# Designing a minibinder against B9 domain-containing protein 2

The target is the C2 B9-type domain of human B9 domain-containing protein 2.

Target sequence: AEVHVIGQIIGASGFSESSLFCKWGIHTGAAWKLLSGVREGQTQVDTPQIGDMAYWSHPIDLHFATKGLQGWPRLHFQVWSQDSFGRCQLAGYGFCHVPSSPGTHQLACPTWRPLGS

Starting binder sequence: NPSEDELEEIGGKLGLKVIKLKLHVFIAGDDDENFTPEQLEKYLAQARAELQREAEENKLKKLQQ

In silico complex, binder last:
């Protein structure tokens, strides 16, 4: 079977930091082959203006071949903040599986803080 | 090991710190149907166009503050 995952990382909500970007990756099991797209990327920096929503609208456009459901794709995220000196701090991390049912899905992927912050 | 509910309660409280995604998932297989290659390409193009339009709308909202 072939699976297409087309979407975007819309943004991040609830972070108090002023300048945010996201590093992302996708992991699949050994029976999954990437036919097109990239397995990782990084958004631009966005500074929320009103409210607590950073907007990246970063595209995801992936095409896989697979023989089964084992090792279904899982997205991983790191949310980073950048201070006025250009130093970057990890603000949170998270993961979520690509939905296994065909169709359009809107997801809110929870994040956790790194220890010691 | 905390459960999903515990994680939401401790640090991921509903609406706190989340990454928001929109994903279209298309599955094309031998055993199911249903898409001709032309139909699949049409749906992929529609999904890409929708996402581009939404990205532009969000950019405009941000400029308006």
């Amino acid at each position: 079977a072939e699976v297409h995952v087309i979407g975007q990382i819309i943004g991040a909500s609830g972070f108090s930091e002023s300048s945010l970007f996201c590093k992302w990756g996708i992991h699949t099991g050994a029976a999954w082959k990437l036919l097109s797209g990239v397995r990782e990327g990084q958004t631009q920096v966005d500074t929320p203006q009103i409210g607590d929503m950073a907007y990246w609208s970063h595209p995801i456009d992936l095409h896989f071949a697979t023989k089964g459901l084992q090792g279904w794709p899982r997205l991983h995220f790191q949310v980073w903040s950048q201070d006025s000196f250009g130093r970057c701090q990890l603000a949170g991390y998270g993961f979520c599986h690509v939905p296994s049912s065909p169709g359009t899905h809107q997801l809110a992927c929870p994040t956790w803080r790194p220890l010691g912050s | 090991n905390p459960s999903e509910d515990e994680l939401e309660e401790i640090g991921g409280k509903l609406g706190l710190k989340v990454i928001k995604l929109k994903l279209h998932v298309f599955i094309a297989g031998d055993d199911d149907e249903n898409f001709t290659p032309e139909q699949l390409e049409k749906y992929l193009a529609q999904a890409r166009a929708e996402l581009q339009r939404e990205a532009e709308e969000n950019k405009l909202k941000k400029l308006q503050q």

All structures and binding changes described here are computational predictions, not experimental observations.

## Step 1

What does p.Gly11Tyr/p.Lys22His/p.Leu23Gln/p.His24Thr do to the starting binder?

It is predicted to be neutral, so the start remains the parent sequence, the best design so far, which only an improvement replaces. In the binder's strand, His22 adds a hydrogen bond to target Gln106, while Thr24 loses packing against target Ile6. The strand's backbone bonds survive, and the side-chain changes may cancel.

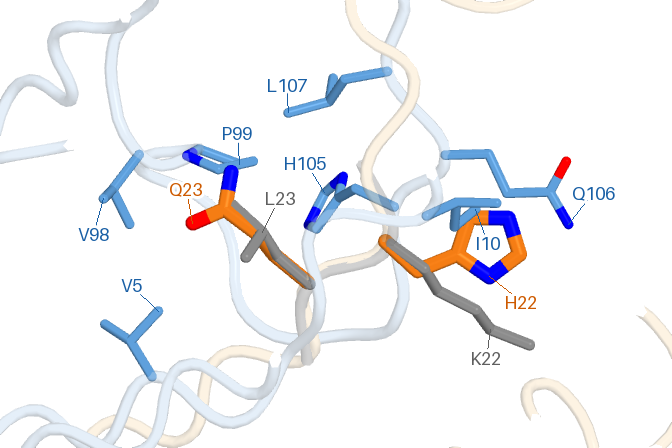
Mutations p.Leu23Gln/p.Lys22His, with old side chains gray and new ones orange, near target Val5, Val98 and Gln106 in blue. Throughout, dashed lines are the polar contacts of just the one model drawn; the text goes by what most predictions agree on, which may be fewer bonds.

## Step 2

How does p.Val18Ile/p.His24Tyr/p.Phe26Leu/p.Arg48Leu fare?

It is predicted to weaken binding. Leu48, in the binder's second helix, cannot keep arginine's salt bridge to target Asp61. Binder Tyr24 loses the hydrogen bond to target Thr104, and binder Ile18 loses packing with target Ala108 and Cys109. Any of these losses could contribute.

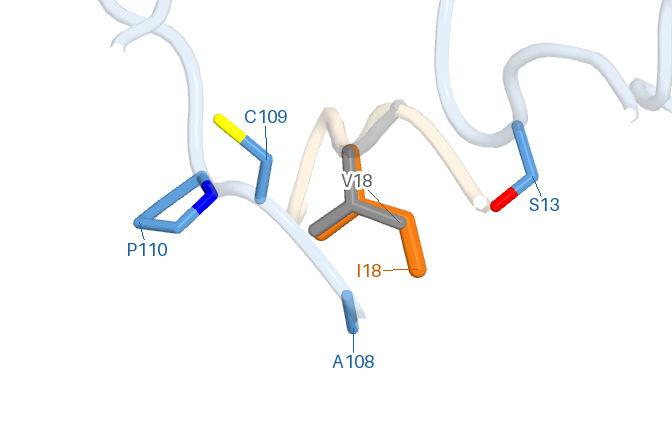
Mutation p.Val18Ile beside target Ser13, Ala108 and Cys109.

## Step 3

Does p.Leu7Ala/p.Lys20Phe/p.Lys22Asn/p.Gln65Phe help or hurt?

This set is expected to reduce affinity. Binder Phe20 adds nonpolar contact with target Ile10 and Ala108, but the shorter Asn22 no longer reaches target Gln106, and the binder's last residue leaves target Ile50. Extra packing at one position does not guarantee a better design.

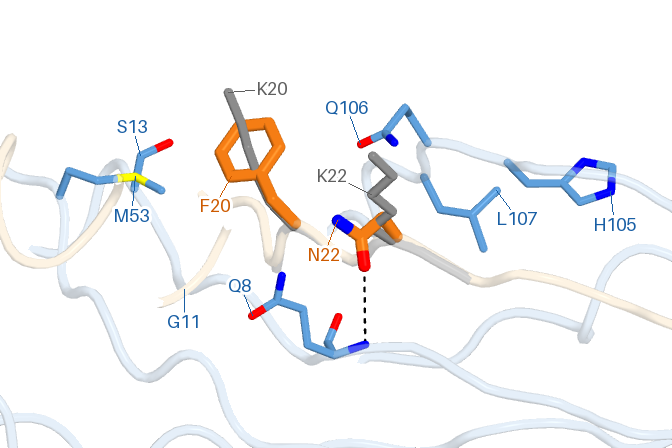
Mutations p.Lys20Phe/p.Lys22Asn near target Gln8, Met53 and Gln106.

## Step 4

What follows from p.Lys20Asn/p.Leu23Gln/p.Ala55Asn?

It is predicted to weaken binding greatly. Binder Asn20 trades contact with target Met53 for a hydrogen bond to target Ser13, and binder Asn55 bonds to target Ser57. Since p.Leu23Gln also appears in neutral step 1, suspicion falls on the asparagines. A short polar side chain may suit the target's methionine poorly, though neither mutation is tested alone.

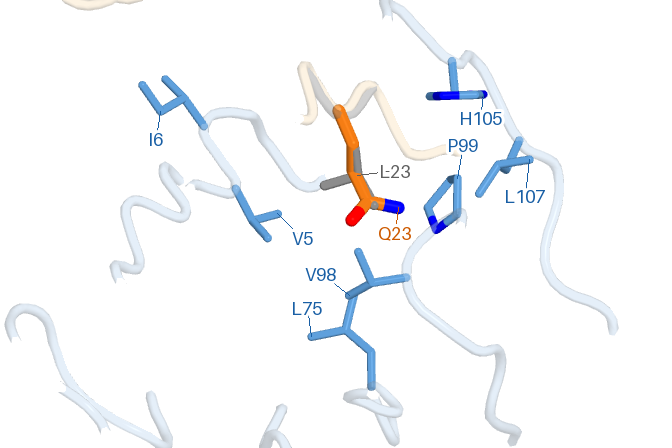
Mutation p.Leu23Gln among target Val5, Val98 and His105.

## Step 5

How does p.Lys17Gln/p.Val18Ile/p.Lys20Ile/p.Leu21Pro compare with the parent sequence?

The combination is predicted to be deleterious. Binder Leu21 rests against target Ile9, Phe77 and Leu107, and proline loses the first two. Proline also lacks a backbone NH and fits poorly within strands, making it a plausible cause.

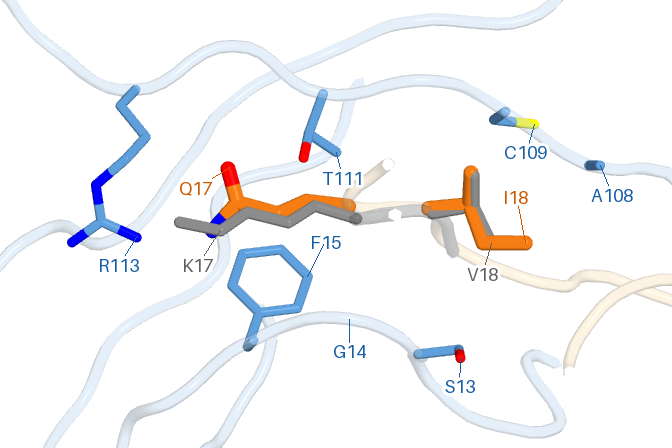
Mutations p.Lys17Gln/p.Val18Ile near target Phe15, Cys109 and Arg113.

## Step 6

What is the effect of p.Lys17Asn/p.Lys20Ile/p.Ala28Val?

It is expected to enhance affinity, and all three mutations enter the parent sequence. Asn17, in the loop before the binder's strand, removes a positive charge near target Arg113. Binder Ile20 keeps target Met53 and adds Ile10 and Ala108, a nonpolar patch suited to its branched side chain. Binder Val28 retains the backbone bond to target Glu2. Less repulsion and fuller packing may both help.

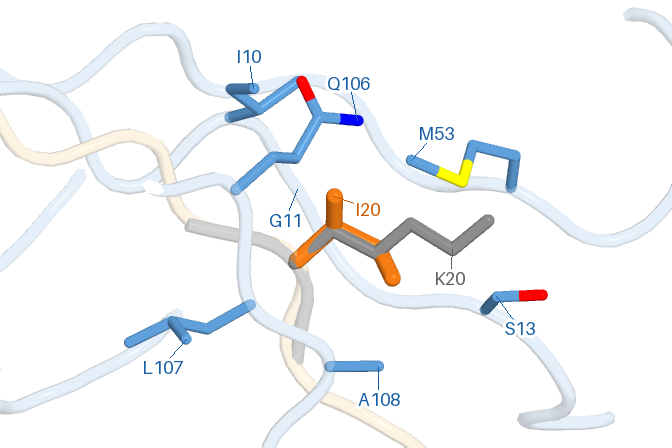
Mutation p.Lys20Ile with target Ile10, Met53 and Ala108.

## Step 7

Where does p.Asn17Gln/p.Leu44Lys lead?

The pair is predicted to strengthen binding and is carried forward. One methylene longer than asparagine, binder Gln17 reaches target Arg113 and hydrogen-bonds to it. In the second helix, binder Lys44 preserves leucine's packing against target His4 and Ile6 while adding a hydrogen bond to that histidine. Either bond could underlie the gain.

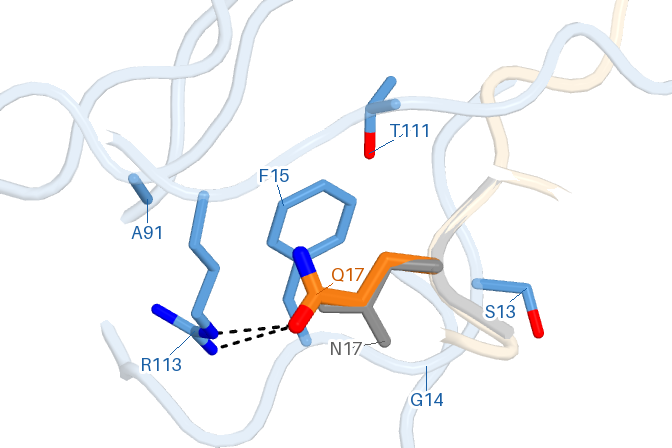
Mutation p.Asn17Gln beside target Phe15, Thr111 and Arg113.

## Step 8

What happens with p.Glu8Val/p.Ile27Pro?

These mutations are expected to reduce affinity. Near the end of the binder's strand, Pro27 touches target Pro102 but gives up target Val3 and Trp72. Binder Leu23 and Val25 lose packing too, suggesting that proline disturbs the strand beyond its own position.

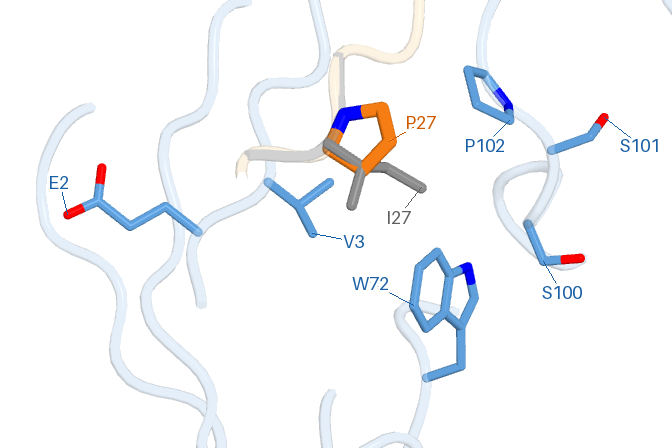
Mutation p.Ile27Pro near target Val3, Trp72 and Pro102.

## Step 9

Does p.Gly12Arg/p.Ile20Leu/p.Ile27Val help or hurt?

It is predicted to be neutral and is not kept. Binder Arg12 forms a salt bridge with target Asp52, while binder Leu20 loses target Ile10 and binder Val27 exchanges target Trp72 for Pro102. Both strand positions stay aliphatic, which may explain the tolerance.

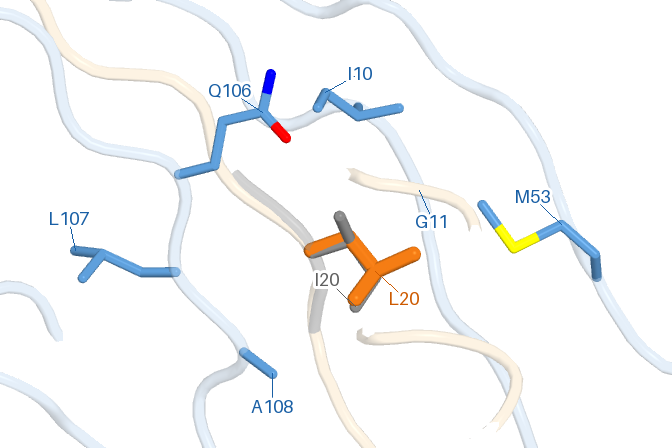
Mutation p.Ile20Leu with target Ile10, Met53 and Ala108.

## Step 10

How does p.Asp5Phe/p.Gly11Ser fare?

Affinity is expected to stay about the same. Both positions lie in the binder's first helix, and neither new side chain holds a lasting contact, so the added aromatic ring apparently has no partner.

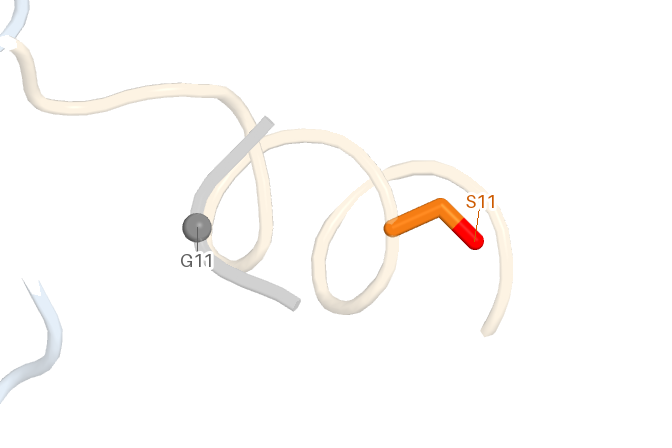
Mutation p.Gly11Ser, with the old binder overlaid on the new pose and no target residue near enough to draw.

## Step 11

What does p.Glu4Ile/p.Asn58Phe do?

This pair is predicted to be neutral. Binder position 4 loses a salt bridge with target Arg74 and instead meets target His27 and His76, suggesting a loosely placed first helix. Binder Phe58 lies against target Tyr55, as asparagine does.

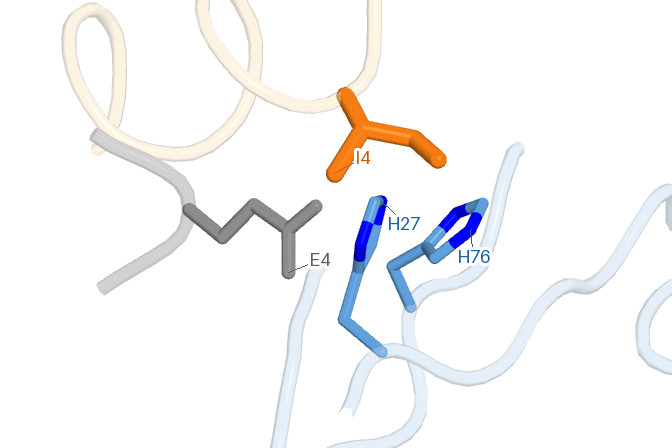
Mutation p.Glu4Ile near target His27 and His76, with the old binder overlaid on the new pose.

## Step 12

What follows from p.Asp5Phe/p.Leu7Met/p.Val18Ile?

Predicted binding is essentially unchanged. Binder Phe5 again finds no partner, and binder Met7 swaps target Trp112 for Tyr93. Binder Ile18 keeps its backbone bond to target Ser13 and its contact with target Cys109. Contacts seem mostly to be exchanged.

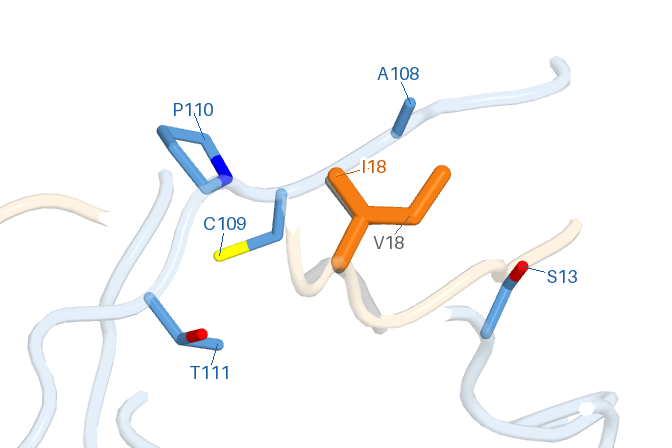
Mutation p.Val18Ile beside target Ser13, Ala108 and Cys109.

## Step 13

How does p.Glu8Met/p.Gln17Trp/p.Gln65Tyr compare with the parent sequence?

It is predicted to weaken binding. Binder Trp17 bonds to the backbone of target Gly14 but forfeits the hydrogen bond to target Arg113, and binder Ile19 loses target Trp56. The bulky ring may fit this loop less well, although the other mutations could share responsibility.

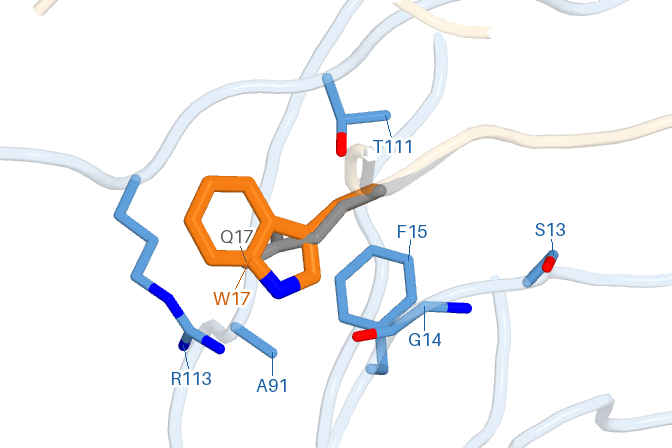
Mutation p.Gln17Trp near target Gly14, Phe15 and Arg113.

## Step 14

Where does p.Gly29Asp/p.Arg48Tyr/p.Asn58Met lead?

It is predicted to be deleterious, though with some doubt. Binder Tyr48 replaces the salt bridge to target Asp61 with a hydrogen bond, while the other two positions keep their partners. Together with step 2, this hints that the target's aspartate favors a positive neighbor.

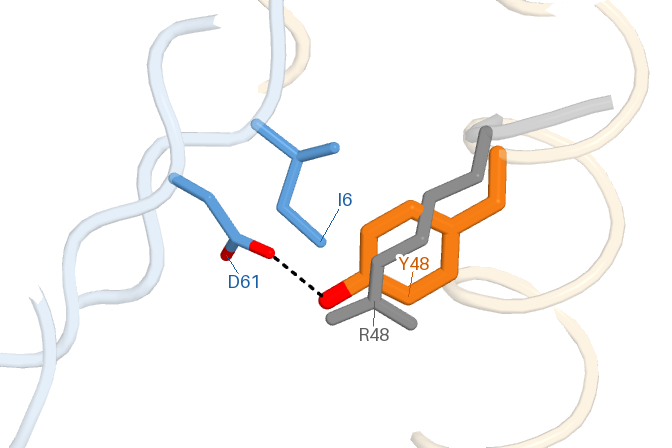
Mutation p.Arg48Tyr with target Ile6 and Asp61.

## Step 15

What is the effect of p.Ile10Met/p.Val18Met/p.Gln65Tyr?

The set is predicted to be neutral. Flexible binder Met18 covers target Ala108 and Cys109 as valine does. Binder Met10 has no stable partner, and binder Tyr65 adds target Gln49 without evident benefit.

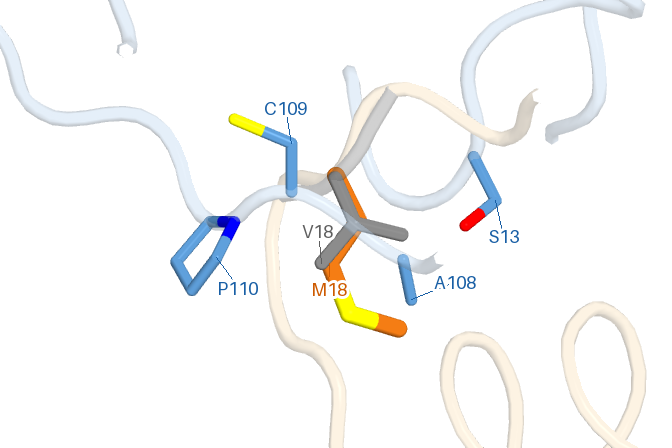
Mutation p.Val18Met beside target Ala108 and Cys109.

## Step 16

Does p.Val18Tyr/p.Leu40Thr help or hurt?

The pair is expected to reduce affinity. Binder Tyr18 extends to target Pro110, and binder Thr40 still touches target His4, but binder Lys44 loses its hydrogen bond to that histidine. That loss may matter, as may threonine's weaker preference for helices; the contacts do not settle it.

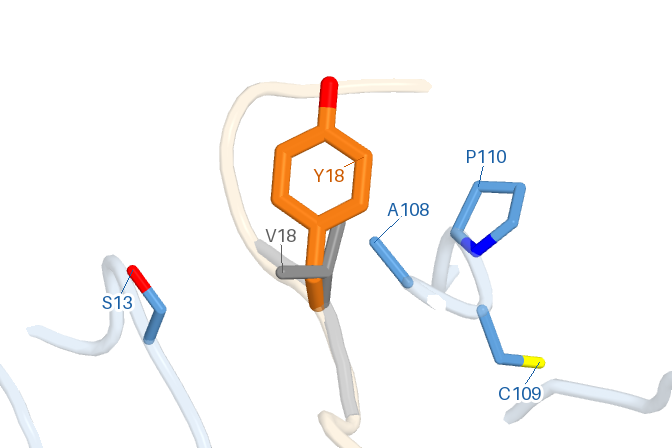
Mutation p.Val18Tyr near target Ala108, Cys109 and Pro110.

## Step 17

What happens with p.Glu4Gln/p.Glu8Val/p.Gly12Arg/p.Ile27Val?

It is predicted to be slightly beneficial, and all four mutations join the parent sequence. The first helix gives up its salt bridge to target Arg74, while binder Val8 meets target Ser13 and binder Asn1 bonds to the target backbone at Thr104 and Gln106. Binder Val27 contacts target Val3 and Pro102. As the mutations at 12 and 27 also occur in neutral step 9, replacing the glutamates may be what helps.

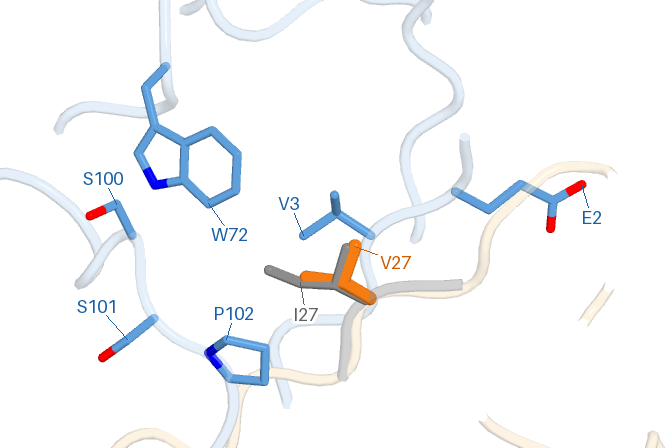
Mutation p.Ile27Val with target Val3, Trp72 and Pro102.

## Step 18

How does p.Val18Tyr/p.Leu21Lys fare?

It is predicted to weaken binding. Binder Lys21 leaves target Ile9 and Phe77 for Leu75 and Cys96, bringing a charge into nonpolar surroundings, which is probably costly. Binder Tyr18 also features in the setback of step 16, so it may contribute.

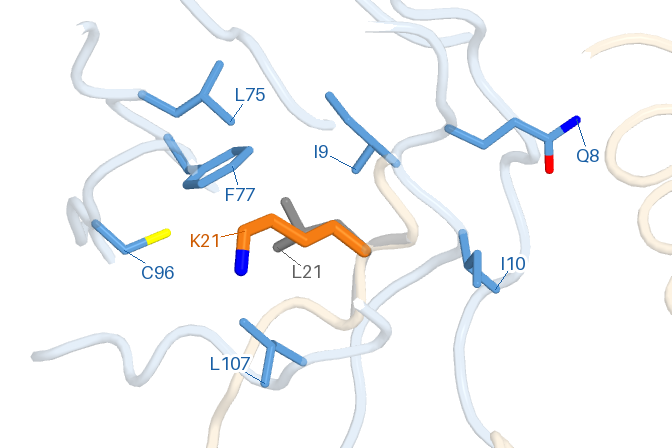
Mutation p.Leu21Lys among target Ile9, Leu75, Phe77 and Cys96.

## Step 19

What does p.Asn1His/p.Lys22Tyr do?

It is expected to reduce affinity. Binder Tyr22 gains packing with target Ile10, Thr104 and Gln106, but binder His1 loses asparagine's hydrogen bonds to the backbone of the latter two. Binder Lys44 also loses its bond to target His4. The lost polar contacts may outweigh the ring's packing.

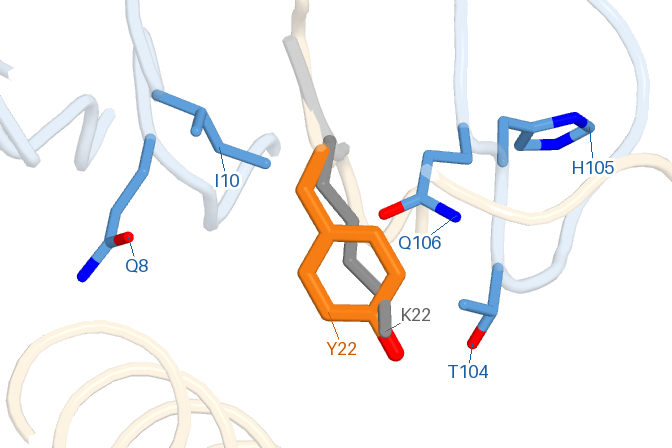
Mutation p.Lys22Tyr near target Ile10, Thr104 and Gln106.

## What this target wants from a binder

The best design comes from step 17 and is predicted to bind far more strongly than the start. It carries p.Glu4Gln/p.Glu8Val/p.Gly12Arg/p.Lys17Gln/p.Lys20Ile/p.Ile27Val/p.Ala28Val/p.Leu44Lys.

Final binder sequence: NPSQDELVEIGRKLGLQVIILKLHVFVVGDDDENFTPEQLEKYKAQARAELQREAEENKLKKLQQ

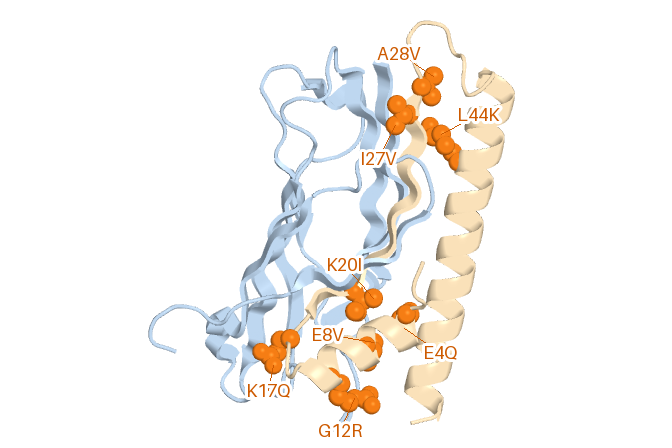
The final complex, with the target pale blue, the binder pale orange and side chains that differ from the start as orange spheres.

The predictions favor a binder whose residues 17 to 28 pair their backbone with two target segments, Glu2 to Ser13 and Gly103 to Thr111. Side-chain preferences are inferences, because every step combines mutations. Binder position 17 appears to suit uncharged, polar glutamine beside target Arg113. Positions 18 to 21 favor aliphatic side chains, notably Ile20 against target Ile10, Met53 and Ala108, and Leu21 against target Ile9 and Phe77. Valine or isoleucine suits binder position 27.

In the binder's second helix, the predictions favor long, basic Lys44 and Arg48, which lie against target Ile6 while bonding to target His4 and Asp61, respectively. The first helix keeps changing partners and seems a less dependable anchor.

The predictions argue against proline in the binder's strand, charge at 21, asparagine at 20, large aromatic rings at 17 or 18, and giving up the salt bridge at 48.